# Designing a nanobody against a Mycosphaerellales acetyltransferase

The target is an acetyltransferase from Mycosphaerellales, or possibly one domain of it: MTHSFTPGRILILVGNLVYSIGAFIADYNETHVKNPRWPPHAKFHNGQTMTLGVLLASTSLFFLFRPAVSVARQKENMLYAAVVGSFYCAAGLSAILYPGTAWQDPEFAGGGEQRYIFGGVCGMMLVGYGLEHRKLAKAKDA

The starting nanobody, numbered sequentially along its chain, is: DVQLVESGGGLVQPGGSLRLSCAASESTFSFYSMAWYRQGPGEQRELVAVIGPLGMSDYADSVKGRFTISRDNAKNMVYLLMSNLRPEDTAVYYCNRYDYSPWGQGTQVTVSS

Predicted complex (target, then binder):
């Protein structure tokens, strides 16, 4: 078994790609940042959000691929990878709590499915961390 | 099947230096974290250095500041530059993927006056 391809690490890796790449797929188009009905400053914040997703994913993957000699440091790296990798989607789940917000603009159908995507990625981080933590809890330092 | 060939060991005086090499035969080498282990006479094998696929590294406290692990993914090579060697560094040194079962033959490093 290689350290880089365990099931837990794959979940964290995939979860990071889902929200970071998915943000551009969902938002870099005429429903969001290219929407002629949006004020310029709303578009600015949408761009900020997409870039923040890339920065968060990059930081999470840095910890995910950071090697360590000790089991304790490996557990720490996995915790940071999962926690940072959860921030984008956790913030997305919280956004609906602000007054006047909605899952999508009223001229588009659907939108509520975003909470399942955001919750799903957070779940992938939790499960990925749990799997890796259990594996590392059974390992001993060489 | 992964084949790992360690080389560069030898007899060296205390304070001396050696550069160990590890050649891997597998084309997926660049996706794995690679490590150097050592096993002294009558001792268990210990992890001394690890390097990730992006070049980040970590070291055991006993070798930190004296040993440098590096990799060349284009050549499927891993290196261990050992400086300021001490008699306690005497061991067979093994290169392997992190937490991987099959071992190569290793390369003997002997630090003695």
């Amino acid at each position: 078994m290689t350290h880089s391809f365990t099931p837990g690490r794959i979940l964290i890796l995939v979860g990071n790609l889902v929200y970071s790449i998915g943000a551009f797929i969902a938002d870099y188009n005429e429903t969001h940042v290219k929407n002629p009905r949006w004020p310029p400053h709303a578009k600015f914040h949408n761009g900020q959000t997409m870039t923040l997703g890339v920065l968060l994913a990059s930081t999470s993957l840095f910890f995910l691929f950071r090697p360590a000699v000790s089991v304790a440091r490996q557990k720490e790296n996995m915790l940071y990878a999962a926690v940072v990798g959860s921030f984008y989607c956790a913030a997305g789940l919280s956004a609906i709590l602000y007054p006047g917000t909605a899952w999508q603009d009223p001229e588009f159908a659907g939108g509520g499915e975003q909470r399942y995507i955001f919750g799903g990625v957070c779940g992938m981080m939790l499960v990925g961390y749990g799997l890796e933590h259990r594996k590392l809890a059974k390992a001993k330092d060489a | 099947d992964v084949q790992l060939v360690e080389s560069g060991g030898g007899l060296v005086q205390p304070g001396g230096s050696l550069r160990l090499s590890c050649a891997a035969s597998e084309s997926t080498f660049s996706f794995y974290s690679m490590a150097w282990y050592r096993q002294g006479p009558g001792e268990q094998r210990e992890l001394v250095a690890v390097i990730g696929p992006l070049g980040m590294s970590d070291y055991a406290d006993s070798v930190k500041g004296r040993f440098t692990i590096s990799r060349d993914n284009a050549k499927n090579m891993v290196y261990l530059l050992m400086s300021n060697l001490r008699p306690e560094d005497t061991a067979v040194y093994y290169c392997n993927r992190y937490d991987y079962s099959p071992w190569g033959q290793g390369t003997q490093v002997t630090v003695s006056s």

Nothing here is measured in a laboratory: every structure and every outcome is a computer prediction.

## The CDR2 loop

What happens when Y59S trades a large aromatic side chain in the binder's CDR2 for a small polar one? The modelled interaction stays about as strong as before. Tyr59 only grazes target Val69, while Ser59 makes a backbone hydrogen bond with target Arg73, and binder Asp61 gains a salt bridge to the same arginine. These contacts look attractive but bring no clear benefit, so the starting design remains the baseline, the best design so far, on which the next is built.

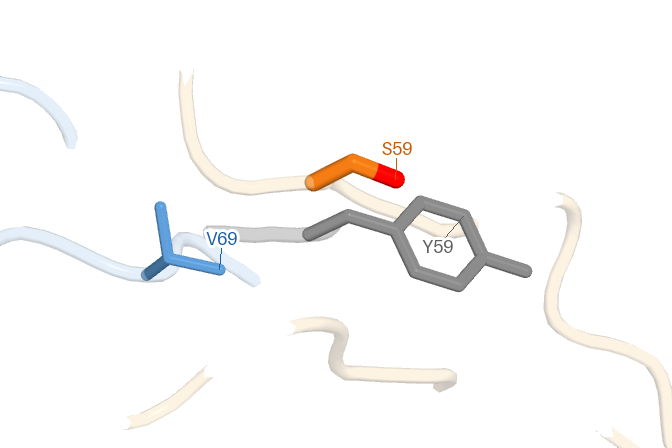
Y59S is shown near target Val69, with the old side chain in gray, the new one in orange and the target residue in blue. Dashes in these pictures mark polar contacts in a single prediction; a bond that most other predictions lack is treated as absent in the text.

How does the binder fare with P53L, which puts a flexible, hydrophobic leucine in place of a rigid CDR2 proline? Predicted binding is essentially unchanged. Pro53 has no consistent partner on the target, whereas Leu53 rests against target Phe5. Elsewhere, binder Tyr98 picks up contact with target Met1 but loses its hydrogen bond to target Gln74. The gains and the loss may cancel, and the replacement is not kept.

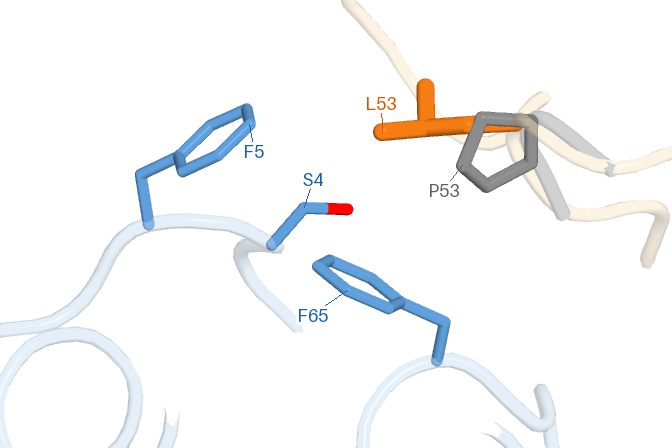
P53L is shown with target Ser4, Phe5 and Phe65.

## CDR3 and the base of CDR2

What should we expect from Y98P, a change from tyrosine to proline in CDR3? The modelled interaction gets stronger. Tyr98 lies against target His3 and Gln74, with hydrogen bonds to that glutamine and to the backbone of target Ala68. Pro98 gives all of this up and rests on target Thr2, while binder Asp61 forms a salt bridge with target Arg73.

That bridge also appears with Y59S, to no clear advantage, so it is unlikely to be the whole explanation. Proline restricts the backbone and may hold CDR3 in a shape that suits the target's N-terminus. Y98P is carried into the baseline.

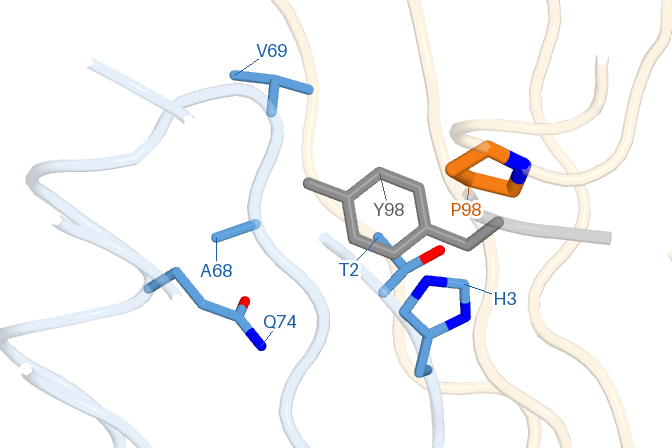
Y98P is shown with target Thr2, His3, Ala68, Val69 and Gln74.

And what of V50Y, which exchanges valine for tyrosine at the base of CDR2? This replacement is predicted to weaken binding greatly. Val50 nestles against target Pro67, Ala68 and Val69, a stretch of loop with small nonpolar side chains. The tyrosine design cannot be placed reliably on the target, so its contacts are unknown. A reasonable inference is that the ring is too large for a space that valine fills well. The baseline keeps Val50.

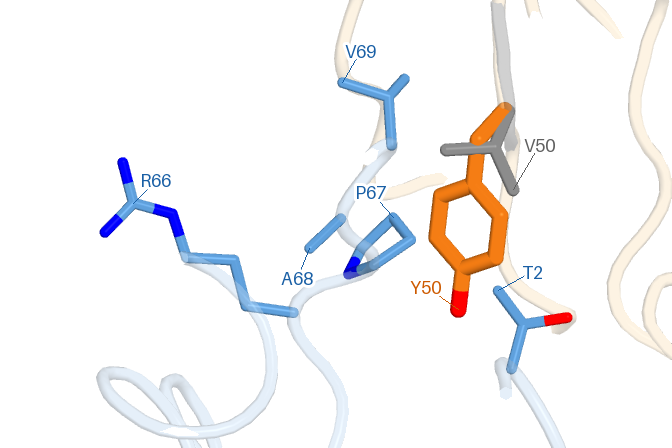
V50Y is laid onto the earlier design's pose, with target Thr2, Arg66, Pro67, Ala68 and Val69.

## CDR1, the middle of CDR2 and CDR3

What follows when S33V in CDR1 and L54F in CDR2 are made together? The pair is predicted to strengthen binding. Ser33 has no lasting contact with the target, but Val33 meets the nonpolar ring of target Pro67. Binder residue 54 lies against target Phe65 whether it is leucine or phenylalanine. The new hydrophobic contact could help, as could the pairing of aromatic rings, and this design cannot separate the two. Both replacements join the baseline.

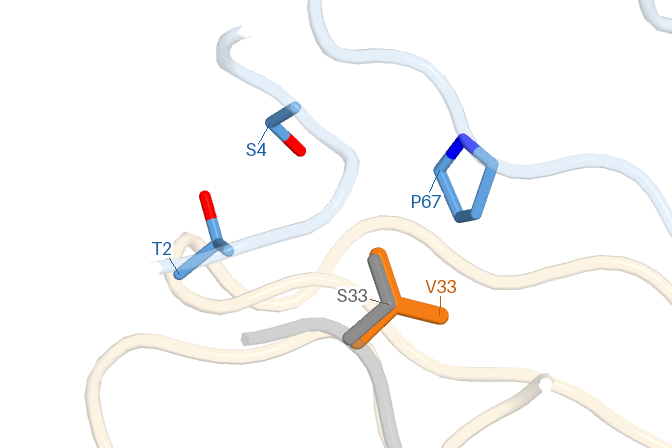
S33V is shown with target Thr2, Ser4 and Pro67.

How does the interface respond to G52N, which puts an amide side chain where CDR2 has a glycine? It gets stronger in the model. Gly52 only brushes target Pro67, whereas Asn52 sits against that proline and forms a hydrogen bond with the backbone of target Phe65. Loops often leave backbone groups free for a short polar side chain to reach, which may be why asparagine suits this spot. The gain comes even though binder Phe54 loses its packing against target Phe65. G52N is carried forward.

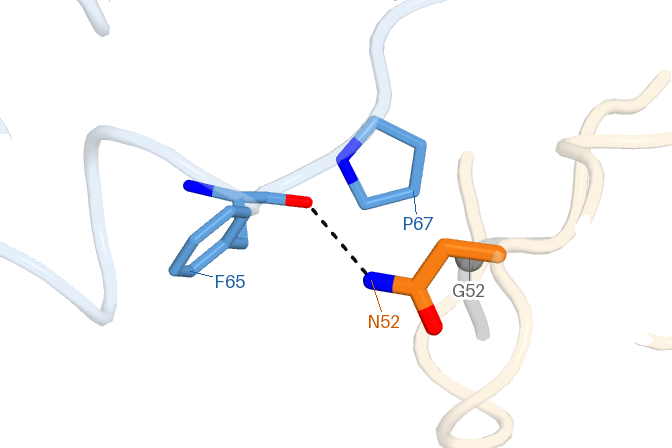
G52N is shown with target Phe65 and Pro67.

What if N52G restores the CDR2 glycine while D99R reverses a charge in CDR3? The modelled interaction gets weaker. Gly52 loses the hydrogen bond to target Phe65 and most of the contact with target Pro67. Asp99 rests on target Thr2 and bonds to its backbone, whereas Arg99 merely skims target Lys140, another positive residue. Binder Phe54 and Met56 gain contact with target Phe65, evidently without making up the difference. Undoing G52N could explain the decline by itself, so the arginine's share is uncertain. Neither replacement is kept.

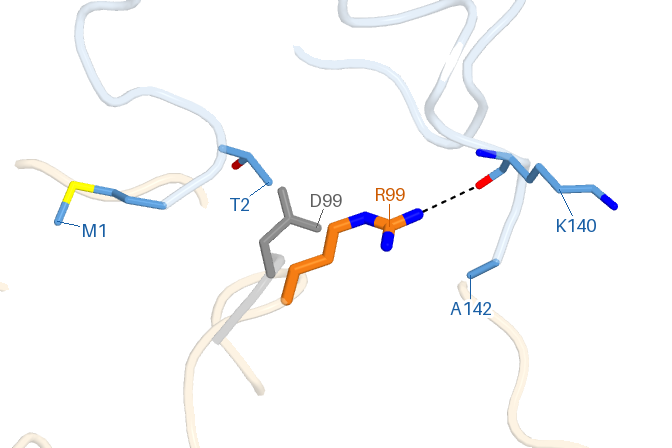
D99R is shown with target Met1, Thr2, Lys140 and Ala142.

Where does N52Y lead, with tyrosine replacing the CDR2 asparagine? Predicted binding becomes far weaker. Asn52 bonds to the backbone of target Phe65 and lies against target Pro67, but the tyrosine design yields no dependable arrangement to compare. Tyrosine can also form hydrogen bonds, yet its hydroxyl sits at the far end of a bulky ring, probably with the wrong reach for this loop. Asn52 stays.

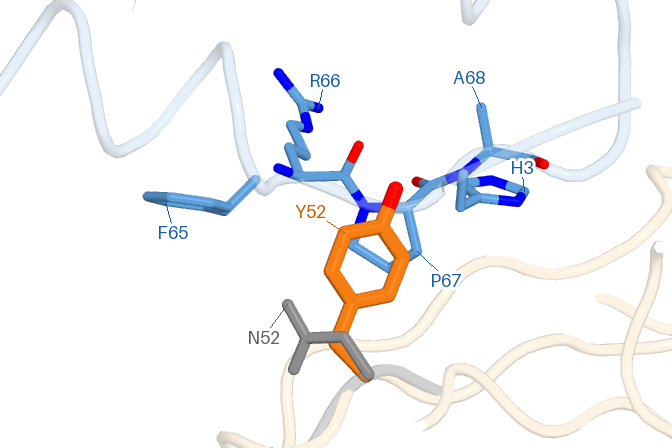
N52Y is laid onto the earlier design's pose, with target His3, Phe65, Arg66, Pro67 and Ala68.

## CDR3 and position 57 of CDR2

What does P98Q do, bringing a flexible glutamine into CDR3? It leaves the modelled interaction about the same. In the current baseline, Pro98 makes only glancing contact with target Met1 and His3. Gln98 forms a hydrogen bond with the backbone of target Ala68, as the original tyrosine does. That bond may offset the loss of proline's rigidity, or the earlier gain may owe more to removing the tyrosine ring. The baseline retains Pro98.

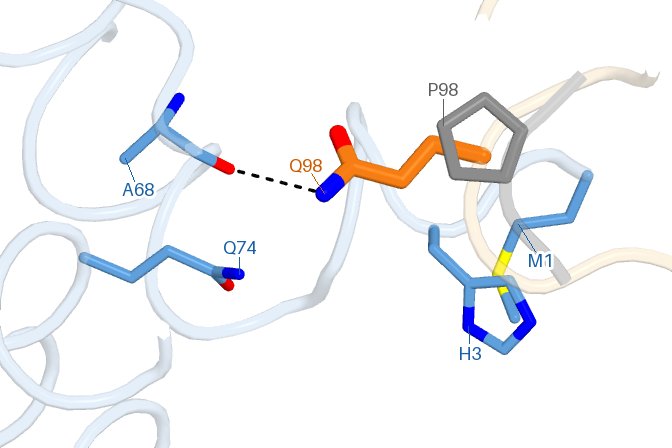
P98Q is shown with target Met1, His3, Ala68 and Gln74.

How about D99P, which places a second proline beside the first in CDR3? This design is predicted to bind more weakly. Pro99 still lies against target Thr2, but it lacks the hydrogen bond that Asp99 makes to that residue's backbone. Losing the acidic group, constraining the loop further, or both may be responsible. The replacement is dropped.

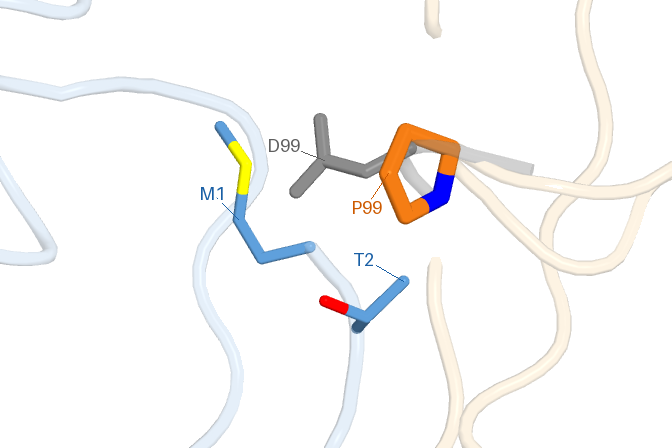
D99P is shown with target Met1 and Thr2.

Back in CDR2, what comes of S57K and its long, positively charged side chain? Predicted binding holds steady. Serine and lysine alike make only slight contact with target Pro67, which suggests that the added length and charge point away from the interface. The baseline is unchanged.

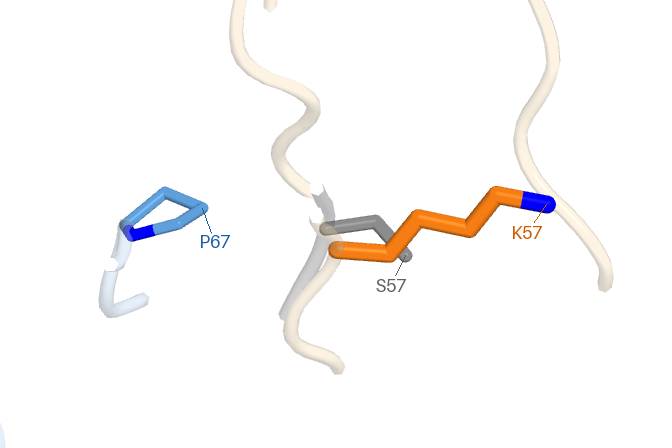
S57K is shown with target Pro67.

What is the effect of D99E, which lengthens the acidic CDR3 side chain by one carbon? The modelled interaction shows no clear change. Glu99 gives up aspartate's packing and hydrogen bond at target Thr2 and only just reaches target Met1. That particular bond therefore seems dispensable. The retained negative charge may matter more, perhaps because the target chain's positive amino terminus is nearby. Asp99 remains in the baseline.

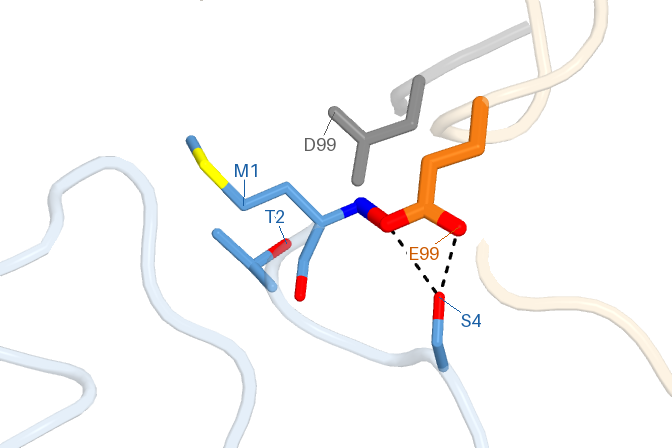
D99E is shown with target Met1, Thr2 and Ser4.

How does S57Q, with a neutral amide in CDR2, compare with the baseline? The two come out about level in predicted binding. Gln57, like Ser57, scarcely meets target Pro67, and its amide finds no hydrogen-bonding partner on the target. It is not carried forward.

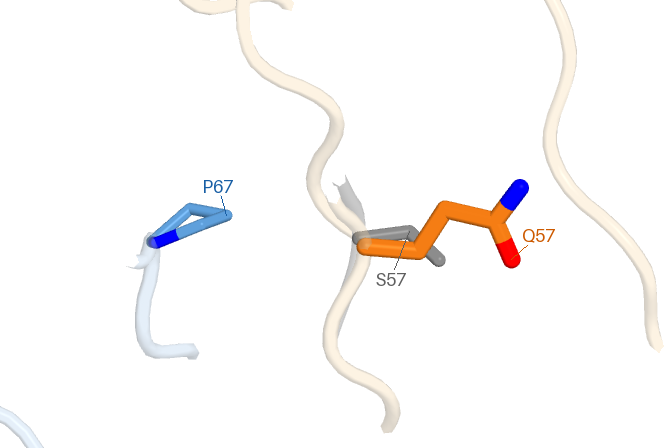
S57Q is shown with target Pro67.

And if S57G removes that side chain altogether? The interaction gets weaker in the model. Gly57 has the same faint contact with target Pro67 as serine, so the contacts do not explain the result. Since serine, lysine and glutamine all serve here, glycine may allow too much backbone freedom between binder Met56 and Asp58, both of which engage the target. Ser57 stays.

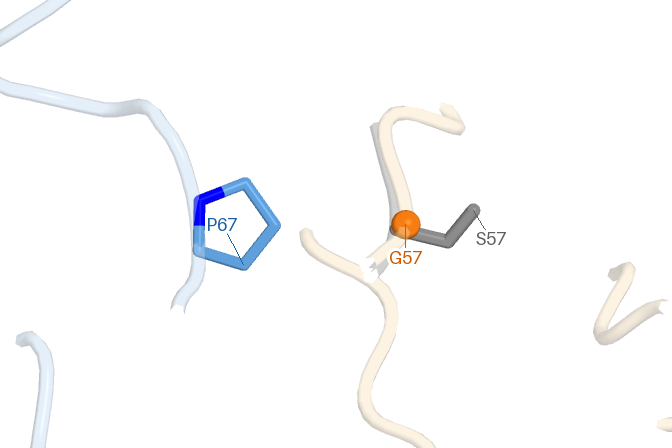
S57G is shown with target Pro67.

What happens with D99I, which gives CDR3 a branched, nonpolar side chain in place of the acid? It is predicted to weaken binding sharply. The packing and backbone hydrogen bond at target Thr2 disappear, and Ile99 only grazes target His3. Glutamate loses those same contacts without a clear penalty, so the likelier cause is the loss of charge and polarity, or an awkward fit for a side chain that branches so near the backbone. The baseline keeps Asp99.

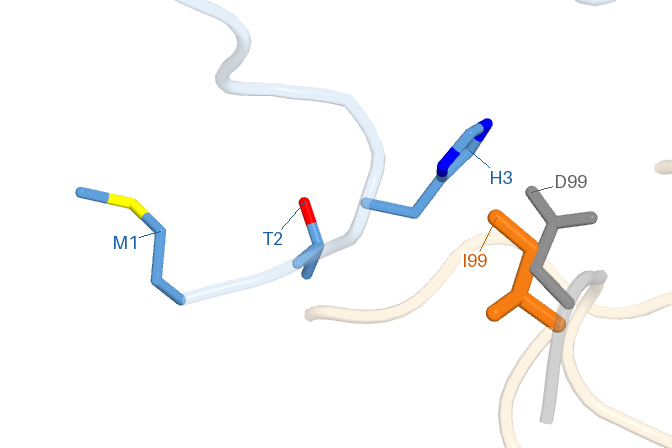
D99I is shown with target Met1, Thr2 and His3.

## The interface as a whole

The best design combines S33V, G52N, L54F and Y98P: DVQLVESGGGLVQPGGSLRLSCAASESTFSFYVMAWYRQGPGEQRELVAVINPFGMSDYADSVKGRFTISRDNAKNMVYLLMSNLRPEDTAVYYCNRPDYSPWGQGTQVTVSS

Its modelled interaction is far stronger than that of the starting design, although the interface is predicted with only moderate confidence.

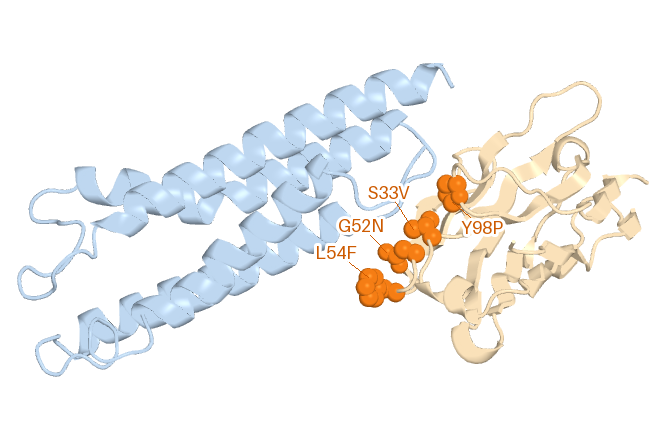
The whole final complex is shown with the target in pale blue, the binder in pale orange and the side chains that differ from the start as orange spheres.

What, then, does this target want from a binder? The predictions favor a close fit around the target stretch from Phe65 to Val69. Binder Leu47, Val50 and Met56 supply nonpolar packing, with Met56 also reaching target Phe62. The short polar side chains of binder Asn52 and Asp58 bond to the target backbone at either end of that stretch. Binder Asp58 and Asp61 pair with target Arg73, although the like charge of binder Lys64 lies close by. Val33 and Phe54 are favored as a pair in the binder, with Val33 resting on target His3 in the final model.

Near the target's N-terminus, the predictions favor proline or glutamine over tyrosine at binder position 98, and an acidic residue at 99. Binder positions 53 and 59 tolerate the replacements tried, and 57 accepts varied polar side chains. The choices to avoid are glycine at 57, proline at 99 and, above all, isoleucine at 99 or a bulky tyrosine at 50 or 52, where the predictions favor compact side chains against the target loop.